Q: Which surface of the target, a ribonuclease H from Pleosporales, does this minibinder cover?

Target: MVVYIDGACRSNGTPSAKSSYGIYFGEGSPYNSAGLIESSIPQTSTRAEIEALKHALDIIEDITDKDLRLQHIKIATDSSYLVDAMSTHIYKWIENGGQGSRGKIRHFDRLKEIHRKLDYMEYGDEGGREVEFWLIPREMNREADGLANAALDQMEACSTSH

Starting binder: VSASEYMNEEDRRILAAAGDDPVAVARGLIRRAEREEDEGGLDDREARRRLYRRYFAVAASVGEEAKELYFDMLWEYRRLRRAR

The predicted pose of the binder on its target:
């Protein structure tokens, strides 16, 4: 199973930044999903990619709990940060308590939570799911990007309507 | 998918030695997994997955607390083993 994820953030790096996620399972899939990222969560491009992964894993867990034949999941993303974080760096970060060369690793508590969820999906009850991360070119992630941006378009349309 | 479908003599011995203590159950199962991994030289991700899930199922058959403690200890055990 291949699942495409994207996080989007408008006005990134400003106090007015707003972000969203998009999750694409395939054309016409009832599992395709998008939404705004909660205002209590940091509104940044990097955090949006992380939240897209969290939401995708929740949906994937629900699907795979109903179909135990689905053992191999591939998360396609255009975020090299997310792939490197989840495939390699997370192990070193957990070992050193989330400390990097320049202080605490940003978003470490969320990344650790996601890592624990991945371990539970593979080694826990009803487990046996292996999740891999695929870095893809941005132009191959148009559907997930479109879903994320549509959520922001919807929000902006509501904001200008009185 | 229940561990009650199969439990060998070693599993029963571990549970008997632990009594009603969920911490002792979880610790005993982790020690057993470590021994098998050391003796078997398991470098295969699928073989490790089968091993860890087997003892997860045994812990779950004792109760929810033993299951949760086993997973927490497994997560820490795997972290330490990768750091080697």
């Amino acid at each position: 199973m291949v699942v495409y994820i994207d996080g989007a953030c408008r006005s990134n790096g400003t106090p007015s930044a707003k972000s969203s996620y998009g999750i694409y399972f395939g054309e016409g899939s009832p599992y395709n999903s998008a939404g705004l990222i909660e205002s209590s969560i940091p509104q940044t491009s990097t955090r949006a990619e992380i939240e897209a992964l969290k939401h995708a894993l929740d949906i994937i867990e629900d699907i795979t709990d109903k179909d135990l034949r689905l053992q191999h999941i591939k998360i396609a993303t255009d975020s090299s940060y997310l792939v490197d974080a989840m495939s390699t760096h997370i192990y070193k970060w957990i070992e050193n308590g989330g400390q990097g060369s320049r202080g605490k690793i940003r978003h470490f508590d969320r990344l650790k939570e996601i890592h624990r969820k991945l371990d539970y999906m593979e080694y826990g009850d009803e487990g046996g799911r292996e999740v891999e991360f695929w870095l893809i070119p941005r132009e191959m992630n148009r559907e997930a990007d479109g879903l994320a941006n549509a959520a922001l378009d919807q929000m902006e349309a509501c904001s200008t309507s009185h | 998918v229940s561990a009650s479908e199969y439990m060998n003599e070693e599993d029963r011995r571990i549970l008997a030695a632990a009594g009603d203590d969920p911490v002792a159950v979880a610790r005993g199962l982790i020690r057993r997994a470590e021994r098998e991994e050391d003796e078997g030289g398991l470098d295969d991700r699928e073989a490790r997955r089968r091993l860890y899930r087997r003892y997860f199922a045994v812990a779950a058959s004792v109760g929810e607390e033993a299951k949760e403690l086993y997973f927490d200890m497994l997560w820490e055990y795997r972290r330490l083993r990768r750091a080697r």

A: Its third and fourth helices cover the target's helix from Lys112 to Tyr123, the following loop and nearby Tyr91, Ile94 and Glu130. Residues numbered above 84 are the target's, and the rest are the binder's unless stated. All structures and binding outcomes here are computed, not measured.

Q: The first step is V1A+R53M+F56K+R79E. Val1 has no steady contact, Arg53 lies against Tyr123, Gly127 and Gly128, Phe56 against Tyr120, Gly124 and Asp125, and Arg79 against Ile94. What happens?

A: The variant is a far poorer predicted binder, with no reliable pose. Losing Phe56's ring may contribute.

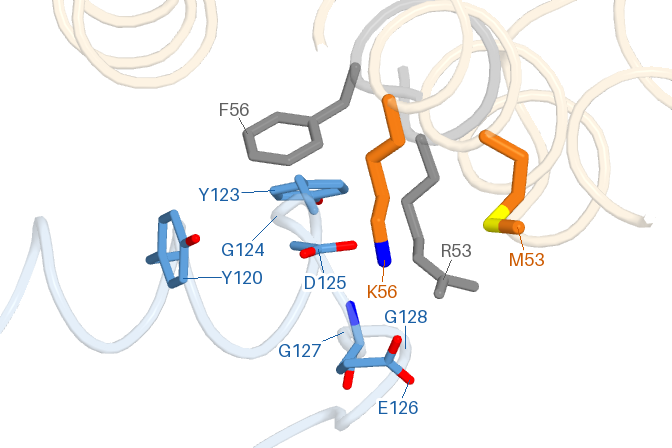
R53M and F56K overlaid on the earlier pose near Tyr120 and Tyr123 to Gly128, with old side chains gray, new ones orange and target residues blue. Only one of the repeated predictions is pictured each time, with dashes for its possible hydrogen bonds; the discussion ignores those that don't recur across predictions.

Q: And R45K+S61E+W75Y+R79L? Arg45 pairs with Glu122 and Glu130, Ser61 is free, Trp75 touches Ile94, Lys112, His115, Arg116 and Asp119, and Arg79 touches Ile94.

A: This is a better predicted binder and becomes the best design so far. Lys45 keeps both salt bridges, Tyr75 hydrogen-bonds to His115, and Leu79 gives Ile94 a nonpolar partner. Any of these could help.

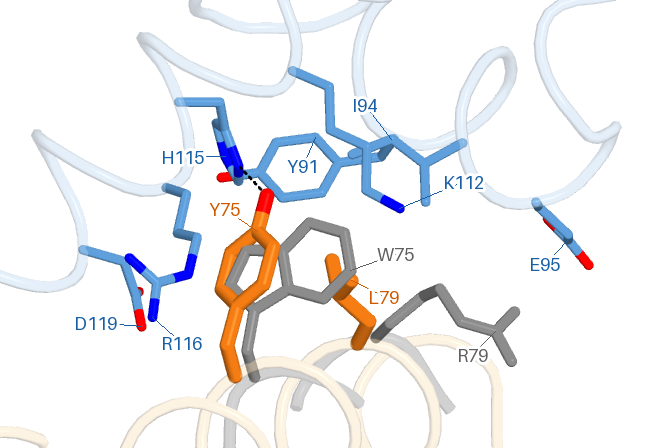
W75Y and R79L near Ile94, His115, Arg116 and Asp119.

Q: What about R49V+F71Y? Arg49 pairs with Glu122 and Glu130 and touches Tyr123, while Phe71 rests on Arg116, Asp119, Tyr120 and Gly124.

A: The pair makes a better predicted binder, and both carry forward. Val49 still touches Tyr123. Tyr71 adds hydrogen bonds to Asp119 and the backbone of Arg116 and Tyr120, plausibly outweighing the lost salt bridges.

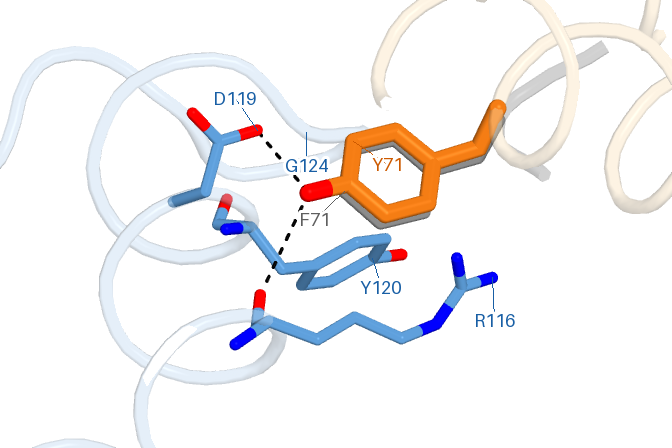
F71Y beside Arg116, Asp119, Tyr120 and Gly124.

Q: Next is R53D+R78Q+L79I+R82I. Arg53 hydrogen-bonds to Gly127's backbone, Arg78 pairs with Asp119, Leu79 touches Tyr91 and Ile94, and Arg82 touches Tyr91.

A: It is a far poorer predicted binder than the best design so far, and its placement is uncertain. Removing three positive charges probably suits this acidic surface badly.

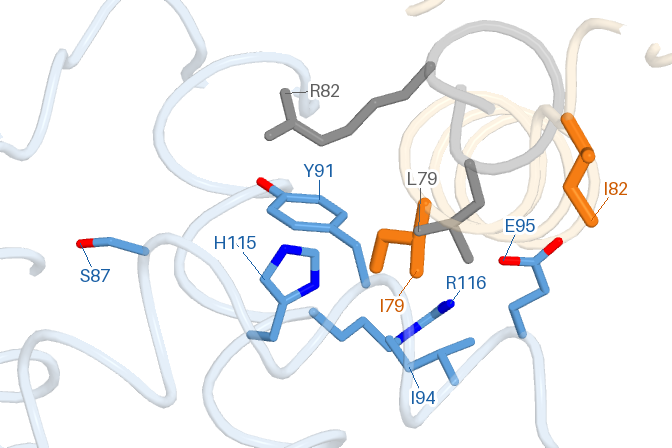
R82I and L79I overlaid on the earlier pose near Tyr91 and Ile94.

Q: How does K45R+Y52F+R53K+Y75R fare? Lys45 pairs with Glu122 and Glu130, Tyr52 touches Tyr123, Arg53 bonds to Gly127, and Tyr75 to His115.

A: The result is a far poorer predicted binder without a dependable pose. Arg75 may be unwelcome beside Lys112 and Arg116.

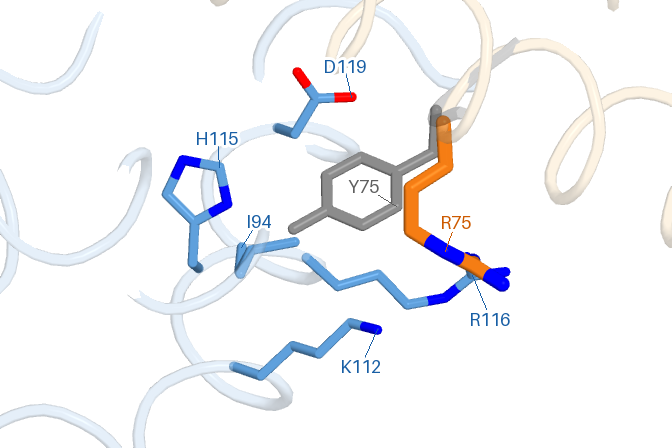
Y75R overlaid on the earlier pose near Lys112, His115 and Arg116.

Q: And F56N+Y71M+D72Q+Y75E? Phe56 covers Tyr120, Gly124 and Asp125, both tyrosines hydrogen-bond to the target helix, and Asp72 pairs with Arg116.

A: These give a far poorer predicted binder that finds no convincing position. Three rings and a salt bridge go together, likely stripping the interface's core.

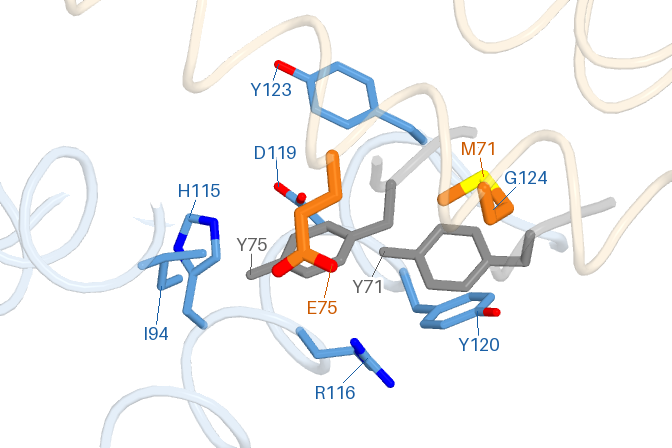
Y71M and Y75E near His115, Arg116, Asp119 and Tyr120.

Q: What of Y71W+R78G? Tyr71 bonds to Arg116, Asp119 and Tyr120, and Arg78 pairs with Asp119 and touches Tyr123.

A: That is a poorer predicted binder. Trp71 keeps the packing and reaches Tyr123 but makes no hydrogen bonds, and Gly78 loses contact. Extra bulk apparently cannot replace the polar links.

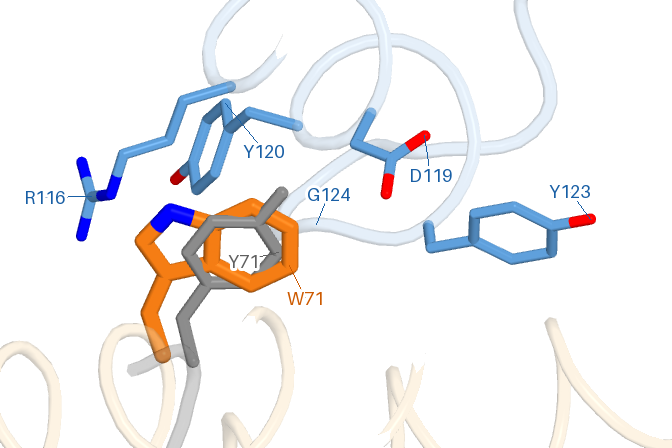
Y71W beside Arg116, Asp119, Tyr120 and Tyr123.

Q: In S4A+D20G+R32L+D44T, none of the old residues steadily touches the target. What follows?

A: A better predicted binder emerges, and all four changes stay. The new residues make no contact either. Val49 gains Gly128, but the contacts hardly explain the result.

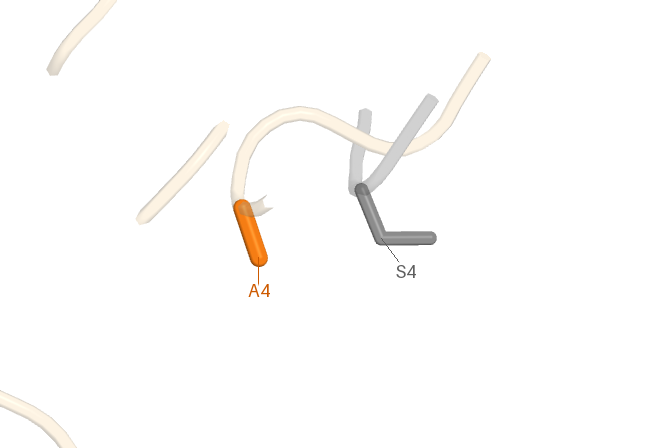
S4A, with the old binder overlaid on the new pose and no target residue nearby.

Q: And V1M+M7F+V23E+L79R? Only Leu79 meets the target, at Ile94.

A: This one is a far poorer predicted binder. Arg79 only grazes Glu95, Val49 loses Gly128, and Tyr71 no longer packs against Arg116. Uncovering Ile94 may matter, though the distant changes could disturb the fold.

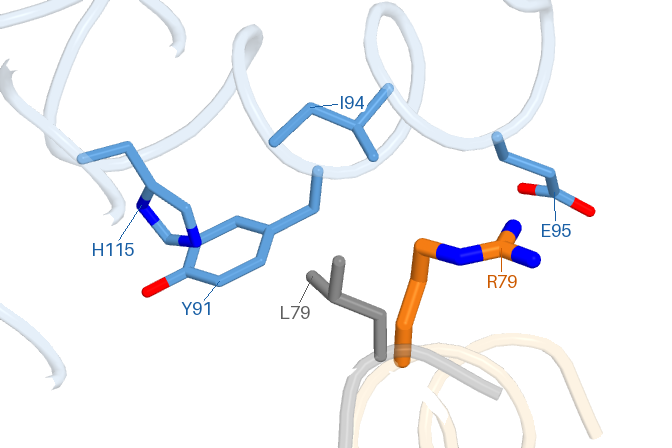
L79R near Ile94 and Glu95.

Q: What does E37D+L80A do? Neither position has a steady target contact.

A: It yields a better predicted binder, now the best design so far. Neither new residue reaches the target, so contacts offer no explanation.

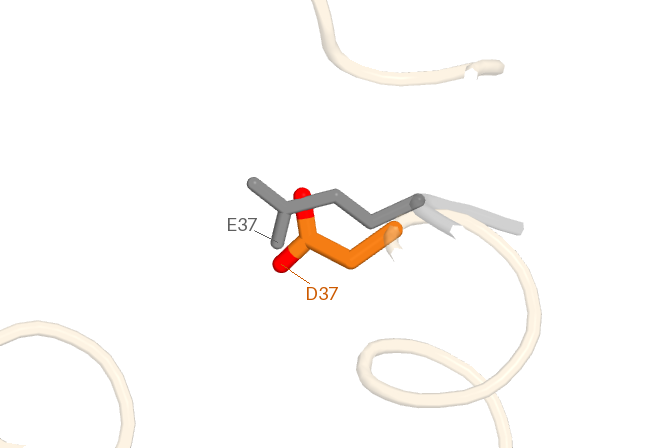
E37D, with no target residue nearby.

Q: Next is V49I+F56N+Y71F+L79I. Val49 touches Tyr123 and Gly128, Phe56 touches Gly124 and Asp125, Tyr71 bonds to the target helix, and Leu79 touches Ile94.

A: Together they make a far poorer predicted binder. Both isoleucines keep those contacts and Asn56 bonds to Tyr123's backbone, but Phe71 touches only Tyr120. The missing hydroxyl is a likely contributor.

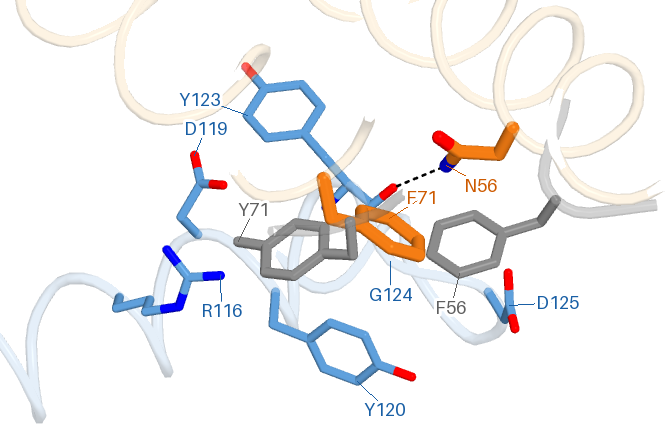
Y71F and F56N near Asp119, Tyr120 and Tyr123.

Q: How about K45H+R53I+F56V+R82V? Lys45 pairs with Glu122 and Glu130, Arg53 bonds to Gly127, Phe56 covers Gly124 and Asp125, and Arg82 touches Tyr91.

A: The design is a far poorer predicted binder. His45 touches the target's Leu70 and hydrogen-bonds to Glu122 but forms no salt bridges, Ile53 merely touches Gly127, and Val56 loses Gly124. Lost positive charge may be responsible.

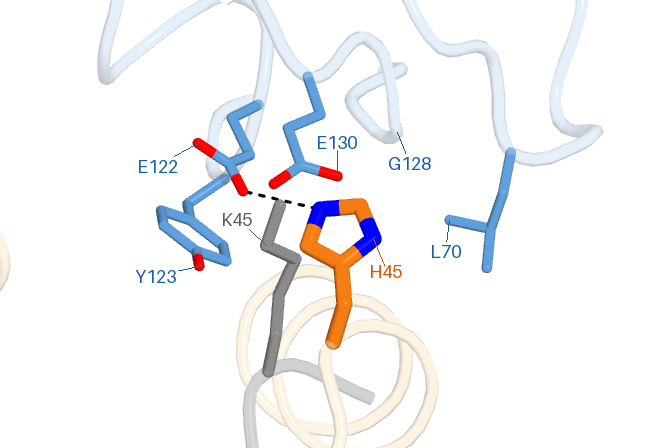
K45H near the target's Leu70, Glu122, Tyr123 and Glu130.

Q: And Y52F+K67R+R78I+R82Q? Tyr52 touches Tyr123, Lys67 pairs with Asp125, Arg78 pairs with Asp119, and Arg82 touches Tyr91.

A: Here the outcome is a far poorer predicted binder. Most contacts survive, but Ile78 cannot pair with Asp119, making that salt bridge the leading suspect.

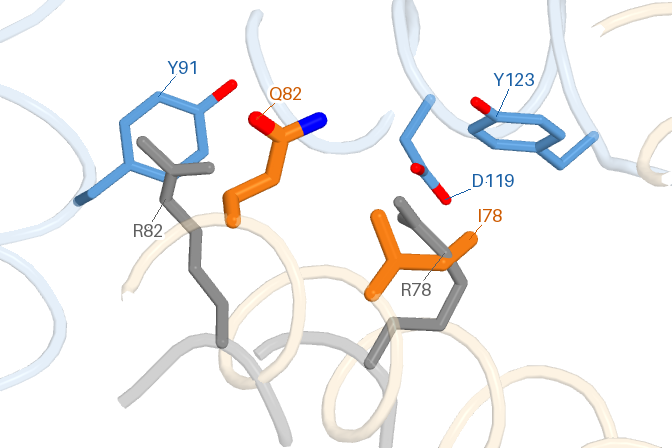
R78I and R82Q near Tyr91, Asp119 and Tyr123.

Q: What about A3P+E61S+Y71L+L79R? Ala3 and Glu61 are free, Tyr71 bonds to the target helix, and Leu79 touches Ile94.

A: With these it is a far poorer predicted binder, lacking a trustworthy pose. Leu71 has neither ring nor hydroxyl, and Arg79 may suit Ile94 less well.

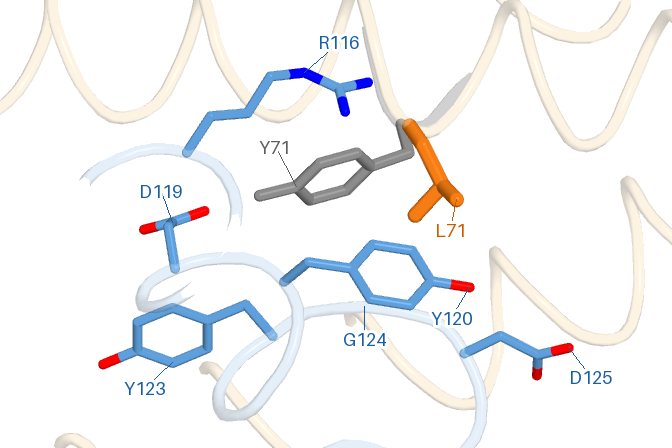
Y71L overlaid on the earlier pose near Arg116, Asp119 and Tyr120.

Q: And R53T+R78W, where Arg53 bonds to Gly127 and Arg78 meets Asp119 and Tyr123?

A: The two produce a far poorer predicted binder. Neither replacement holds a contact, and Arg48 loses its hydrogen bond to Tyr123. Arginine's reach and charge probably count at one or both sites.

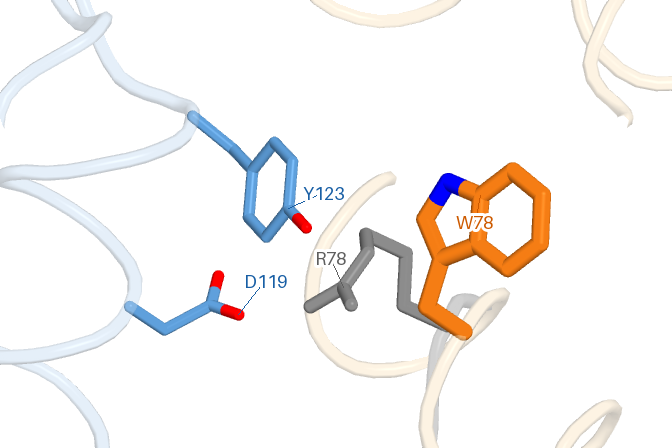
R78W near Asp119 and Tyr123.

Q: How does L32Y+K45A+Y71F+Y75W do? Leu32 is free, Lys45 pairs with Glu122 and Glu130, and both tyrosines bond to the target helix.

A: It is a far poorer predicted binder. Trp75 keeps the His115 bond, but Ala45 loses contact and Phe71 packs without hydrogen bonds. Those two losses seem the likelier causes.

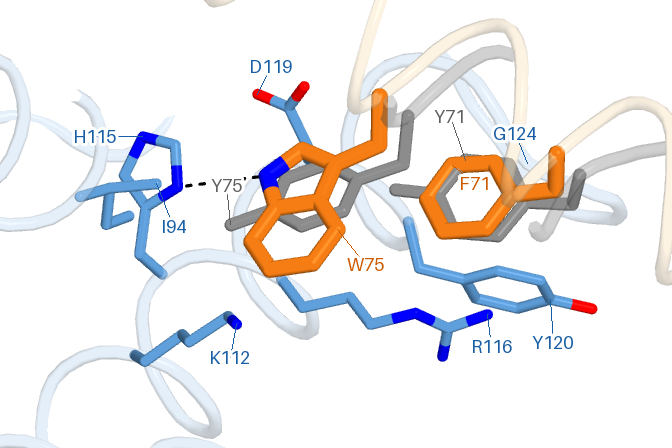
Y75W and Y71F near His115, Arg116, Asp119 and Tyr120.

Q: And K45L+F56H+Y71R+R82K? Lys45 pairs with both glutamates, Phe56 covers Gly124 and Asp125, Tyr71 bonds to the target helix, and Arg82 touches Tyr91.

A: This variant is a far poorer predicted binder. His56 adds a bond to Tyr123's backbone and Lys82 keeps Tyr91, but Leu45 forms no salt bridges and Arg71 touches only Tyr120, which probably costs more.

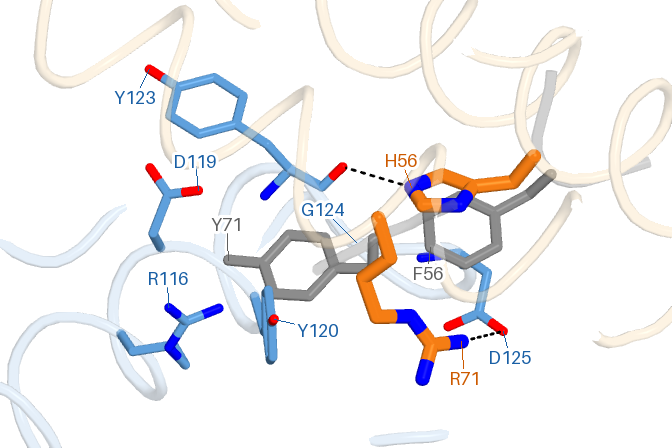
Y71R and F56H near Tyr120, Tyr123, Gly124 and Asp125.

Q: Which design is best overall?

A: The one reached with E37D+L80A, a far better predicted binder than the start, with a confidently modelled interface. It also carries R45K+S61E+W75Y+R79L, R49V+F71Y and S4A+D20G+R32L+D44T.

Final binder: VSAAEYMNEEDRRILAAAGGDPVAVARGLIRLAEREDDEGGLDTKEARVRLYRRYFAVAAEVGEEAKELYYDMLYEYRLARRAR

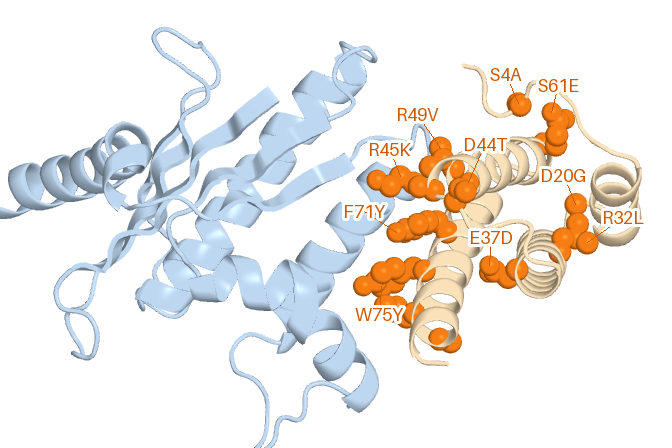
The final complex, with the target pale blue, the binder pale orange and side chains that differ from the start as orange spheres.

Q: What does this target want from a binder?

A: The predictions favor tyrosines at 71 and 75, packing along the target helix and hydrogen-bonding to Asp119, the backbone and His115. They favor positive side chains facing its acids: Lys45 at Glu122 and Glu130, Lys67 at Asp125 and Arg78 at Asp119. Asp72 and Glu76 in turn meet Arg116 and Lys112.

Around these, Val49 and Tyr52 cover Tyr123, Phe56 and Arg53 hold the loop, nonpolar Leu79 covers Ile94, and Arg82 rests on Tyr91. The predictions argue against replacing Tyr71, Phe56 or Arg53, removing the charge at 45 or 78, or putting a charge at 75 or 79. Since every step combines changes, each preference remains an inference.